The target is a dinitrogenase iron-molybdenum cofactor biosynthesis domain-containing protein from Bacteroidota.

Target sequence: MKRLAIPIAEGKLSEFFGQCSYFEIFEIDKAYVKSSRIDFPQLKDIIQLPEWIASIGITDVVTFKIDKRIVNLFGNHKINLFIGIRKITSNEIIKKYLEGTLISDESIISEITSERE

Starting minibinder sequence: NFFSSGLSEEEKKEEEKRKFERMARDQIKAYLKLGLSIEDIKDLFEIDLESYRHLYKDPKEVLERLIKEVMSQ

A model of the two together, with the target as the first chain:
């Protein structure tokens, strides 16, 4: 079963991880898709977010830009990330996810890796 | 509408395989560009392999093939 988390601000994908009001969660089991909301947790530091997301059984997260250290933390928790996804609605995102056409953006990833220097 | 009955279970599975492999290649490419190790990438897909056991005789072998294909580009 897949559980896809989409951070939402103003009805669309949040542009920055940690600036969202809530996560919209899509639970996907073959022909079954169910959505719910979970409020953004109270955390002392944003680096705690991947562990919290893992604790609620999330398998996939969608984001636009994200700090490279946070990417590594998601990887340690075996959570798949889609990076560089533009500001669109959650319904558009889940449609692309189900079609296999939700694709991470190489130019945004290049920006993230270039900033390491 | 009887003319839509040409799809077999094998054809449906092949479409599902194509969707998964497209996503997997794109994500492997992204993770390699981000600097994740091959071991980390394999660990990331471990949970997904359980979900795709109905499509493949050996899902781990498929993942290794996809990683090699992406790295050879």
């Amino acid at each position: 079963m897949k559980r896809l988390a989409i951070p939402i601000a103003e009805g669309k994908l949040s542009e920055f991880f940690g600036q969202c009001s809530y996560f919209e969660i899509f639970e996907i089991d073959k022909a079954y898709v169910k959505s719910s909301r979970i409020d953004f947790p109270q955390l002392k530091d944003i680096i705690q977010l991947p562990e919290w997301i893992a604790s609620i059984g999330i398998t996939d997260v969608v984001t636009f830009k994200i700090d490279k250290r946070i990417v590594n933390l998601f990887g340690n928790h075996k959570i798949n990330l889609f990076i560089g996804i533009r500001k669109i609605t959650s319904n558009e995102i889940i449609k692309k996810y189900l079609e296999g056409t939700l694709i991470s953006d190489e130019s945004i990833i290049s920006e993230i890796t270039s900033e390491r220097e | 509408n009887f003319f839509s009955s040409g799809l077999s279970e094998e054809e449906k599975k092949e479409e599902e395989k194509r969707k998964f492999e497209r996503m997997a290649r794109d994500q492997i490419k992204a993770y390699l560009k981000l600097g994740l190790s091959i071991e980390d990438i394999k660990d990331l897909f471990e949970i997904d392999l359980e979900s795709y056991r109905h499509l493949y005789k050996d899902p781990k072998e498929v993942l290794e093939r996809l990683i090699k294909e992406v790295m050879s580009q």

Nothing here was measured in a lab: the structures were predicted, and each effect was judged from how a computer model rated the interface.

The first variant was M23I, in the binder's first helix, where the methionine rested against the target's F82. It ranked lower than the starting design, which stayed on as the incumbent, the best design so far. The model could not place the variant with confidence, so there were no new contacts to read. Isoleucine is also hydrophobic, but it is shorter and branches near the backbone, and it may have lacked the reach to fit against the ring.

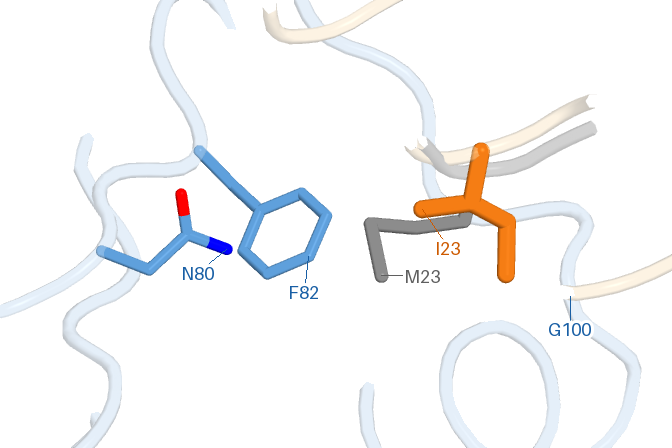
M23I beside target N80, F82 and G100, with the old side chain in gray, the new one in orange and the target's residues in blue. The close-ups each come from a single predicted structure, whose polar contacts are dashed; only those that persist from model to model count as bonds in the text.

One helical turn along, Q27P replaced a glutamine that hydrogen-bonded to the target's N80, S104 and L81 backbone while lying against F82. This variant scored far below the incumbent and had no reliable placement. Proline cannot make those side-chain bonds and also tends to break helices, so either effect could have been responsible.

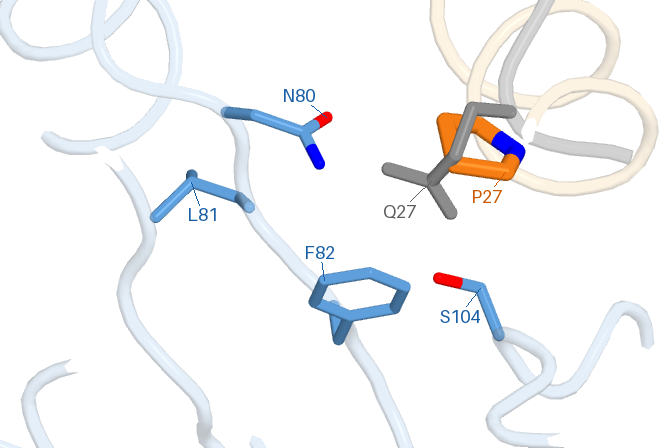
Q27P laid onto the earlier design's pose, with target N80, L81, F82 and S104.

L34R changed a leucine late in the first helix that sat against the target's I109. The ranking fell steeply, and the binder's position became uncertain. A likely reading is that a long, charged side chain suited this nonpolar spot poorly, since burying a charge means stripping away its water.

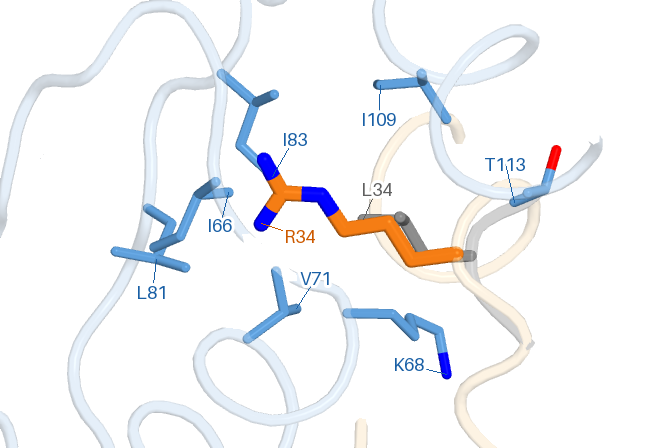
L34R overlaid on the earlier pose, among target residues including K68, V71, I83 and I109.

Next came D26L, at a first-helix aspartate in contact with the target's I103. It ranked much lower, with no trustworthy pose. Leucine might seem a natural partner for isoleucine, and the starting contact did not explain the loss. Perhaps the position needed a small polar group.

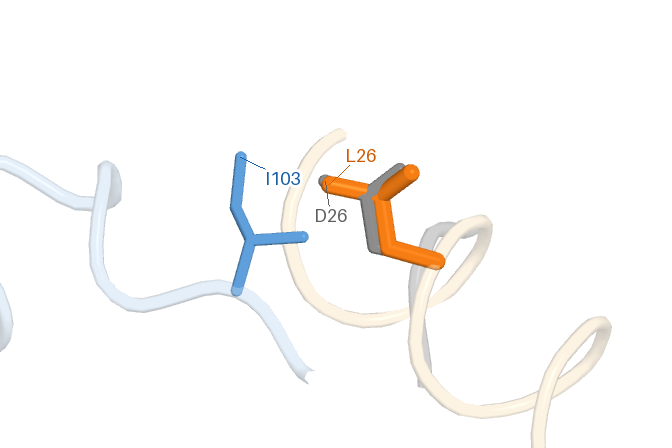
D26L next to target I103.

D26V/K29N/D43E put valine opposite the target's I103 and altered two peripheral binder residues: K29, which grazed target E106, and D43 in the second helix, which grazed target K78. The combination scored far below the incumbent and could not be docked confidently. This agreed with position 26 disfavoring hydrophobic side chains, although the other mutations could have contributed.

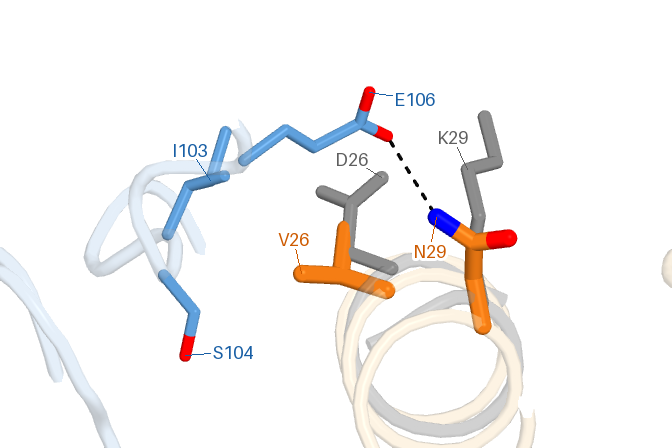
D26V and K29N with target I103, S104 and E106.

In the second helix, L44V shortened a leucine that lay against the target's G75, K78 and I79. The variant ranked higher and became the incumbent. The valine settled against target N80, and elsewhere the binder's L34 gained contact with target I83. A differently shaped hydrophobic residue may have let the helices seat more favorably, which would account for a contact appearing away from the mutation.

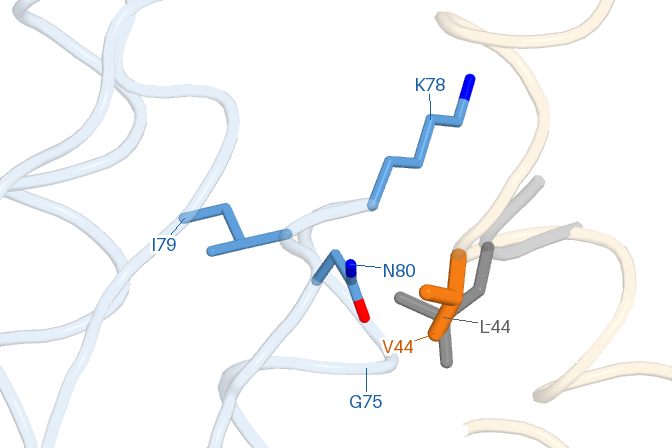
L44V with target G75, K78, I79 and N80.

With V44 carried forward, Q27W/Y31F/L36F was tried. Binder Q27 and Y31, both in the first helix, hydrogen-bonded to the target's N80 and L81 backbone, while the loop residue L36 only brushed target V71 and N72. The result ranked far lower, and no dependable pose emerged. Losing the glutamine amide and tyrosine hydroxyl was a plausible cause, as was crowding by the new rings, but these could not be separated.

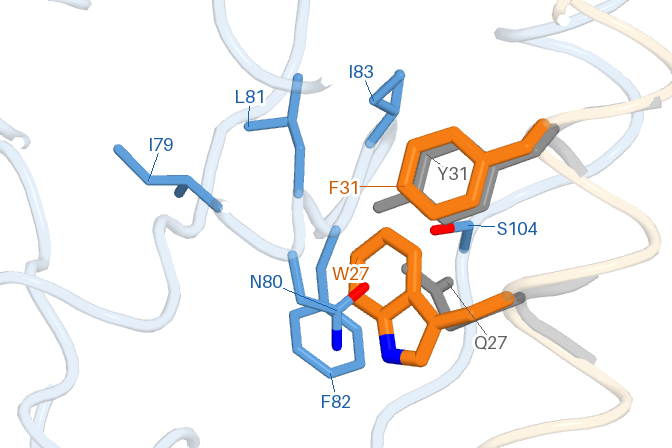
Q27W and Y31F superimposed on the earlier pose, with target I79 through I83 and S104.

Q27M/K33L/D43N changed the same glutamine, a first-helix lysine lying against target E106 and I109, and an aspartate at the fringe of target G75 and K78. It scored well below the incumbent, by a large margin. Binder M27 still touched target N80 and F82 but made no hydrogen bonds, L33 kept only target E106, and N43 stayed marginal. The binder's I47 also lost contact with target T59. A new salt bridge from binder K29 to target E106 and a hydrogen bond from binder D48 to target N80 evidently did not compensate.

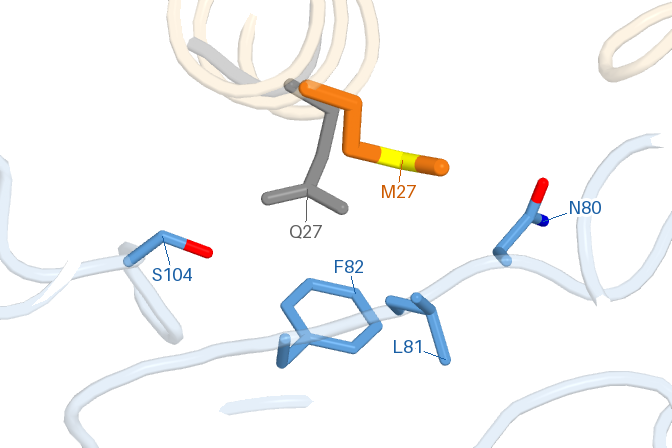
Q27M, from the triple variant, with target N80, L81, F82 and S104.

Q27M was then made alone, removing the amide that bonded to the target's N80, L81 and S104. By itself it ranked far lower, and the model was unsure where the binder sat. This mutation was therefore sufficient for a large loss, though that did not clear its earlier partners. Methionine is close to glutamine in size and is comfortable in helices, which pointed to hydrogen bonding as the missing property.

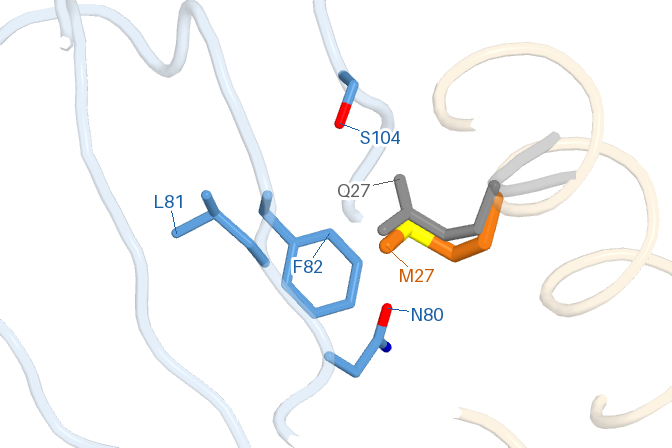
Q27M alone, laid onto the earlier pose, with target N80, L81, F82 and S104.

Y31I exchanged the tyrosine that bonded to target N80 and the backbone of L81. The variant fell far below the incumbent and lacked a credible placement. Isoleucine has neither the hydroxyl nor the long ring that positions it, so it probably could not reach or satisfy those polar groups.

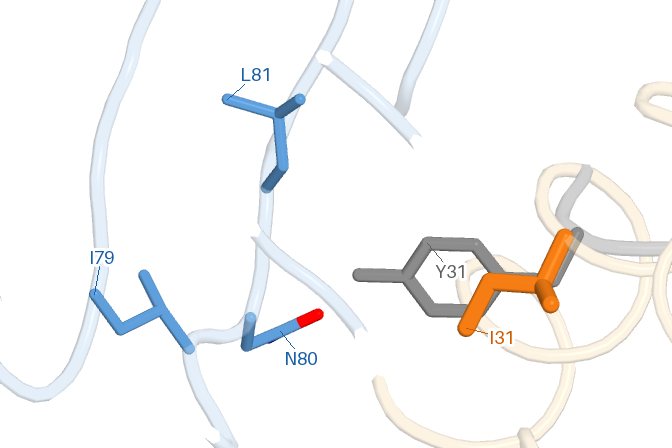
Y31I overlaid on the earlier pose, with target I79, N80 and L81.

In Q27Y/A30I/I47L, the hydrogen-bonding glutamine changed along with a first-helix alanine that skimmed target S104 and I109 and a second-helix isoleucine resting on target T59. This set also ranked much lower, leaving no pose worth interpreting. Replacing Q27 was the leading suspect, given the single mutations there, but extra bulk at position 30 or a new shape at 47 might also have hurt.

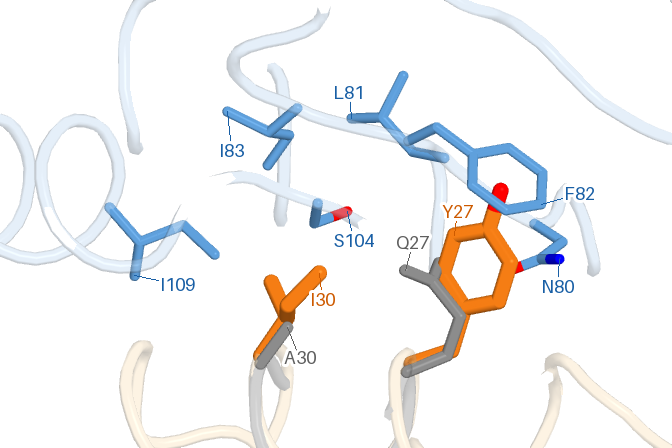
Q27Y and A30I superimposed on the earlier pose, with target N80 through I83, S104 and I109.

Farther along the second helix, S51Y replaced a serine that scarcely reached the target's M1. It scored above the incumbent and took its place. The tyrosine lay against target M1 and K2 and hydrogen-bonded to the backbone of target K30. Its long ring and polar tip probably extended the interface onto surface that serine could not cover. The binder's D48 also came close to the like-charged target D60, a possible repulsion that did not cancel the gain.

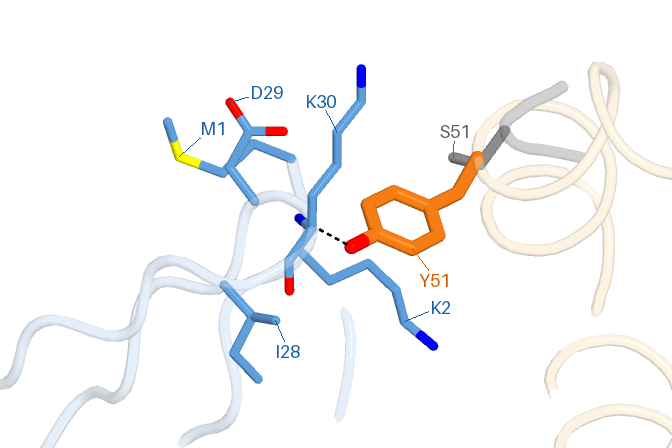
S51Y with target M1, K2, I28, D29 and K30.

On the design carrying V44 and Y51, the next variant was L36V/D43K/V44F. Binder L36 had been in slight contact with target V71 and N72, and D43 with target G75 and K78, while V44 sat against target G75 and N80. The variant ranked higher, and all three mutations were kept.

Binder F44 spread across the target's V71, F74, G75, N80 and L81. K43 leaned on target G75 and hydrogen-bonded to N76, whereas V36 remained peripheral. In the first helix, K19 gained contact with target G100 and a bond to the L98 backbone, and M23 reached target Y97. The phenyl ring filling a largely nonpolar patch was an attractive explanation, but no mutation was isolated. Meanwhile binder R22 lost its bond to the target's E99 backbone, and Q27 lost those to target N80 and S104, suggesting that the glutamine's remaining bond to the L81 backbone might be the more important one.

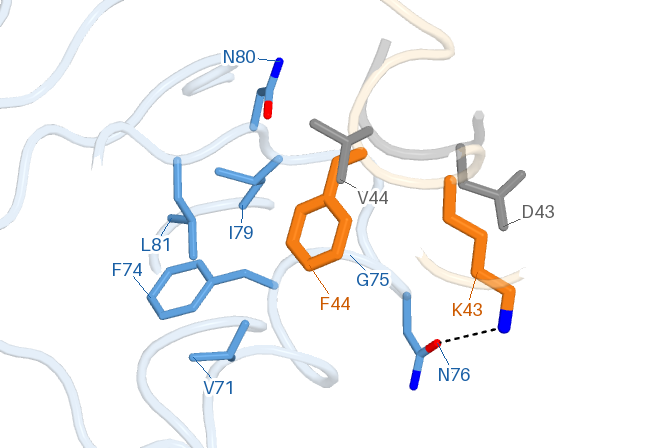
V44F and D43K among target residues including V71, F74, G75, N76, N80 and L81.

D26L/F44S/Y51D altered three separate parts of the interface. Binder D26 by now hydrogen-bonded to the side chain and backbone of target S104 as well as touching I103, F44 covered the patch around target F74, and Y51 met target M1, K2 and K30. The variant scored far below the incumbent. L26 kept only the contact with target I103, S44 and D51 hardly reached the target, and binder K19 and M23 lost contacts around target G100. Stripping away both rings and the aspartate's bonds could all have mattered. Binder Q27 regained its bonds to target N80 and S104, and K29 paired with target E106, without rescuing the ranking.

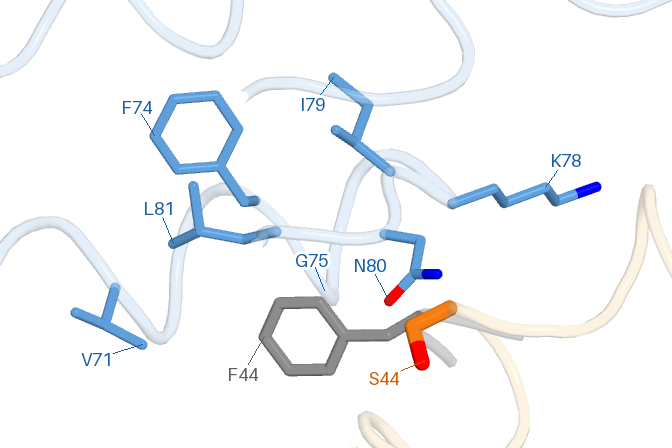
F44S with target residues including V71, F74, G75, K78 and N80.

R22N shortened a first-helix arginine that hydrogen-bonded to the backbone of target G100. It ranked about level with the incumbent and was not adopted. Asparagine made the same bond, so the arginine's length and charge appeared dispensable. A salt bridge between binder K33 and target E106 disappeared at no evident cost.

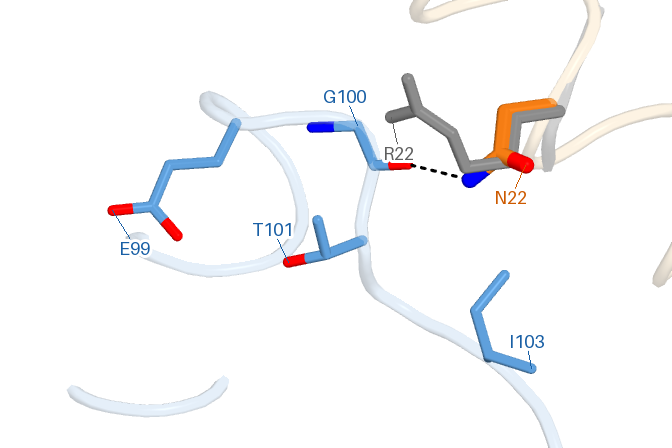
R22N with target E99, G100, T101 and I103.

K12R/D26S/K43L involved a first-helix lysine with no consistent target contact, the aspartate bonded to target S104, and the lysine that touched target G75 and bonded to N76. The ranking was essentially unchanged, and the incumbent stayed. Binder R12 found no steady partner, S26 preserved the contact with target I103 and the bonds to S104, and L43 kept target G75 but lost N76. Binder R22 and Q27 recovered bonds to the target's E99 backbone and N80, respectively. Set beside the leucine and valine variants, this suggested that position 26 needed a small hydrogen-bonding side chain more than a negative charge.

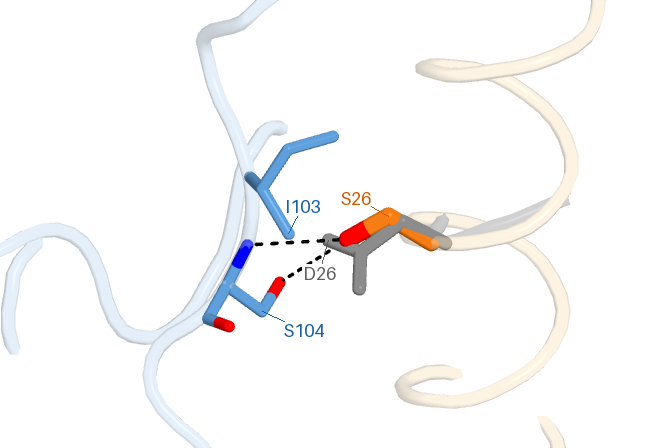
D26S with target I103 and S104.

K33R swapped the lysine that formed a salt bridge with target E106 and lay against I109. It scored on a par with the incumbent, so lysine was retained. Arginine kept both interactions and added a hydrogen bond to target S110. That bond may have been worth little because polar groups near the rim of an interface can bond to water instead.

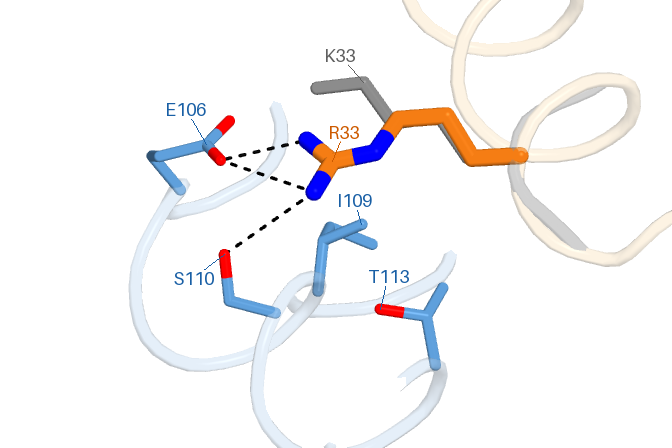
K33R with target E106, I109, S110 and T113.

K43T/F44R/D48I fell entirely within the second helix. Binder K43 had contacted target G75 and N76, F44 had occupied the patch around target V71, F74 and L81, and D48 had formed a salt bridge with target K2 and a hydrogen bond to N80, close to D60. The variant ranked far lower. The binder shifted to a different pose, with R44 making a backbone hydrogen bond to target Q19 and touching F40, I48 against target F16 and Q19, and T43 just brushing the target's L43 through I46. Binder K19 and M23 lost contacts as well. Putting a charge on the nonpolar patch while deleting a salt bridge probably made the original site unfavorable, though each mutation's share was unknown.

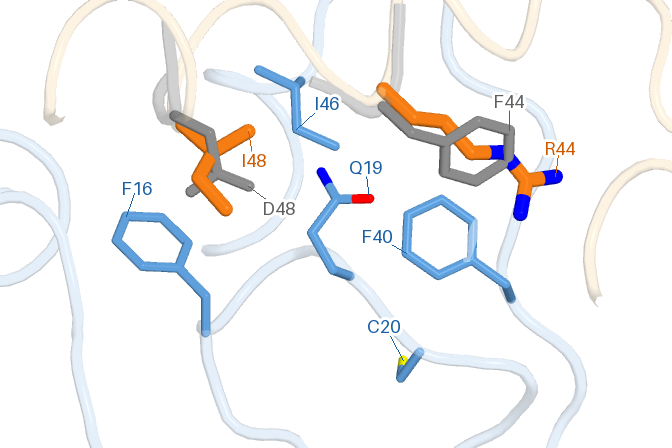
F44R and D48I, with the old binder laid onto the new pose, beside target F16, Q19, C20, F40 and I46.

D40S removed a charge from the second helix, at a residue in only glancing contact with target N72. The variant ranked about the same and was not carried forward. Serine was equally marginal, as might be expected of a position that contributed little. The salt bridge from binder K33 to target E106 again vanished without an apparent penalty.

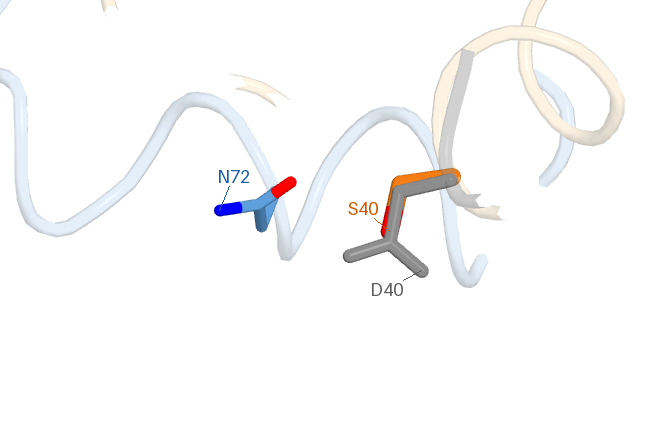
D40S next to target N72.

The best design overall was thus the incumbent carrying L36V/D43K/L44F/S51Y relative to the start. It ranked far higher than the starting design, and its interface was predicted with confidence.

Final sequence: NFFSSGLSEEEKKEEEKRKFERMARDQIKAYLKLGVSIEDIKKFFEIDLEYYRHLYKDPKEVLERLIKEVMSQ

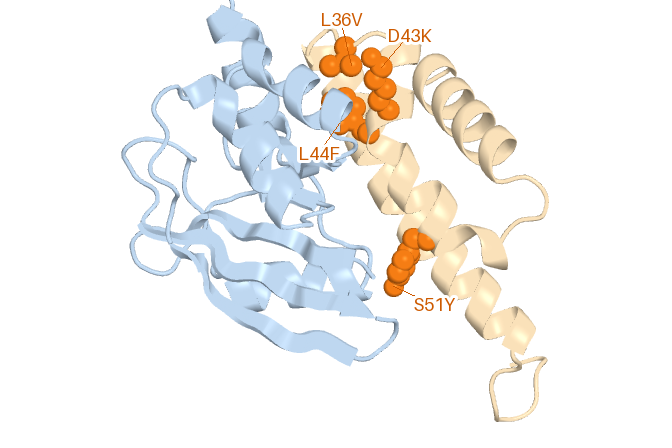
The whole final complex, with the target in pale blue, the binder in pale orange and the side chains that differ from the start as orange spheres.

The predictions favored a binder with a polar center and hydrophobic contacts around it. In the first helix, that meant Q27 and Y31 hydrogen-bonding to the target's L81 backbone, with Y31 also bonding to N80; every variant that replaced either ranked far lower. Around them, the preferred residues were a flexible methionine at 23 against target F82 and Y97, a small hydrogen-bonding residue such as aspartate or serine at 26 beside target S104, and leucine at 34 near target I83 and I112.

In the second helix, the predictions favored a hydrophobic residue at 44, with phenylalanine covering target V71, F74 and L81 in the best design, and tyrosine at 51 reaching target M1, K2 and K30. Binder E46 and D48 paired with target K78 and K2, although neither was tested alone. Positions 22, 33, 40 and 43 tolerated some substitution. The changes to avoid were proline or a nonpolar stand-in at 27, loss of the tyrosine at 31, isoleucine at 23, hydrophobic residues at 26, arginine at 34 and, on the evidence of combined mutations only, a small polar or charged residue at 44.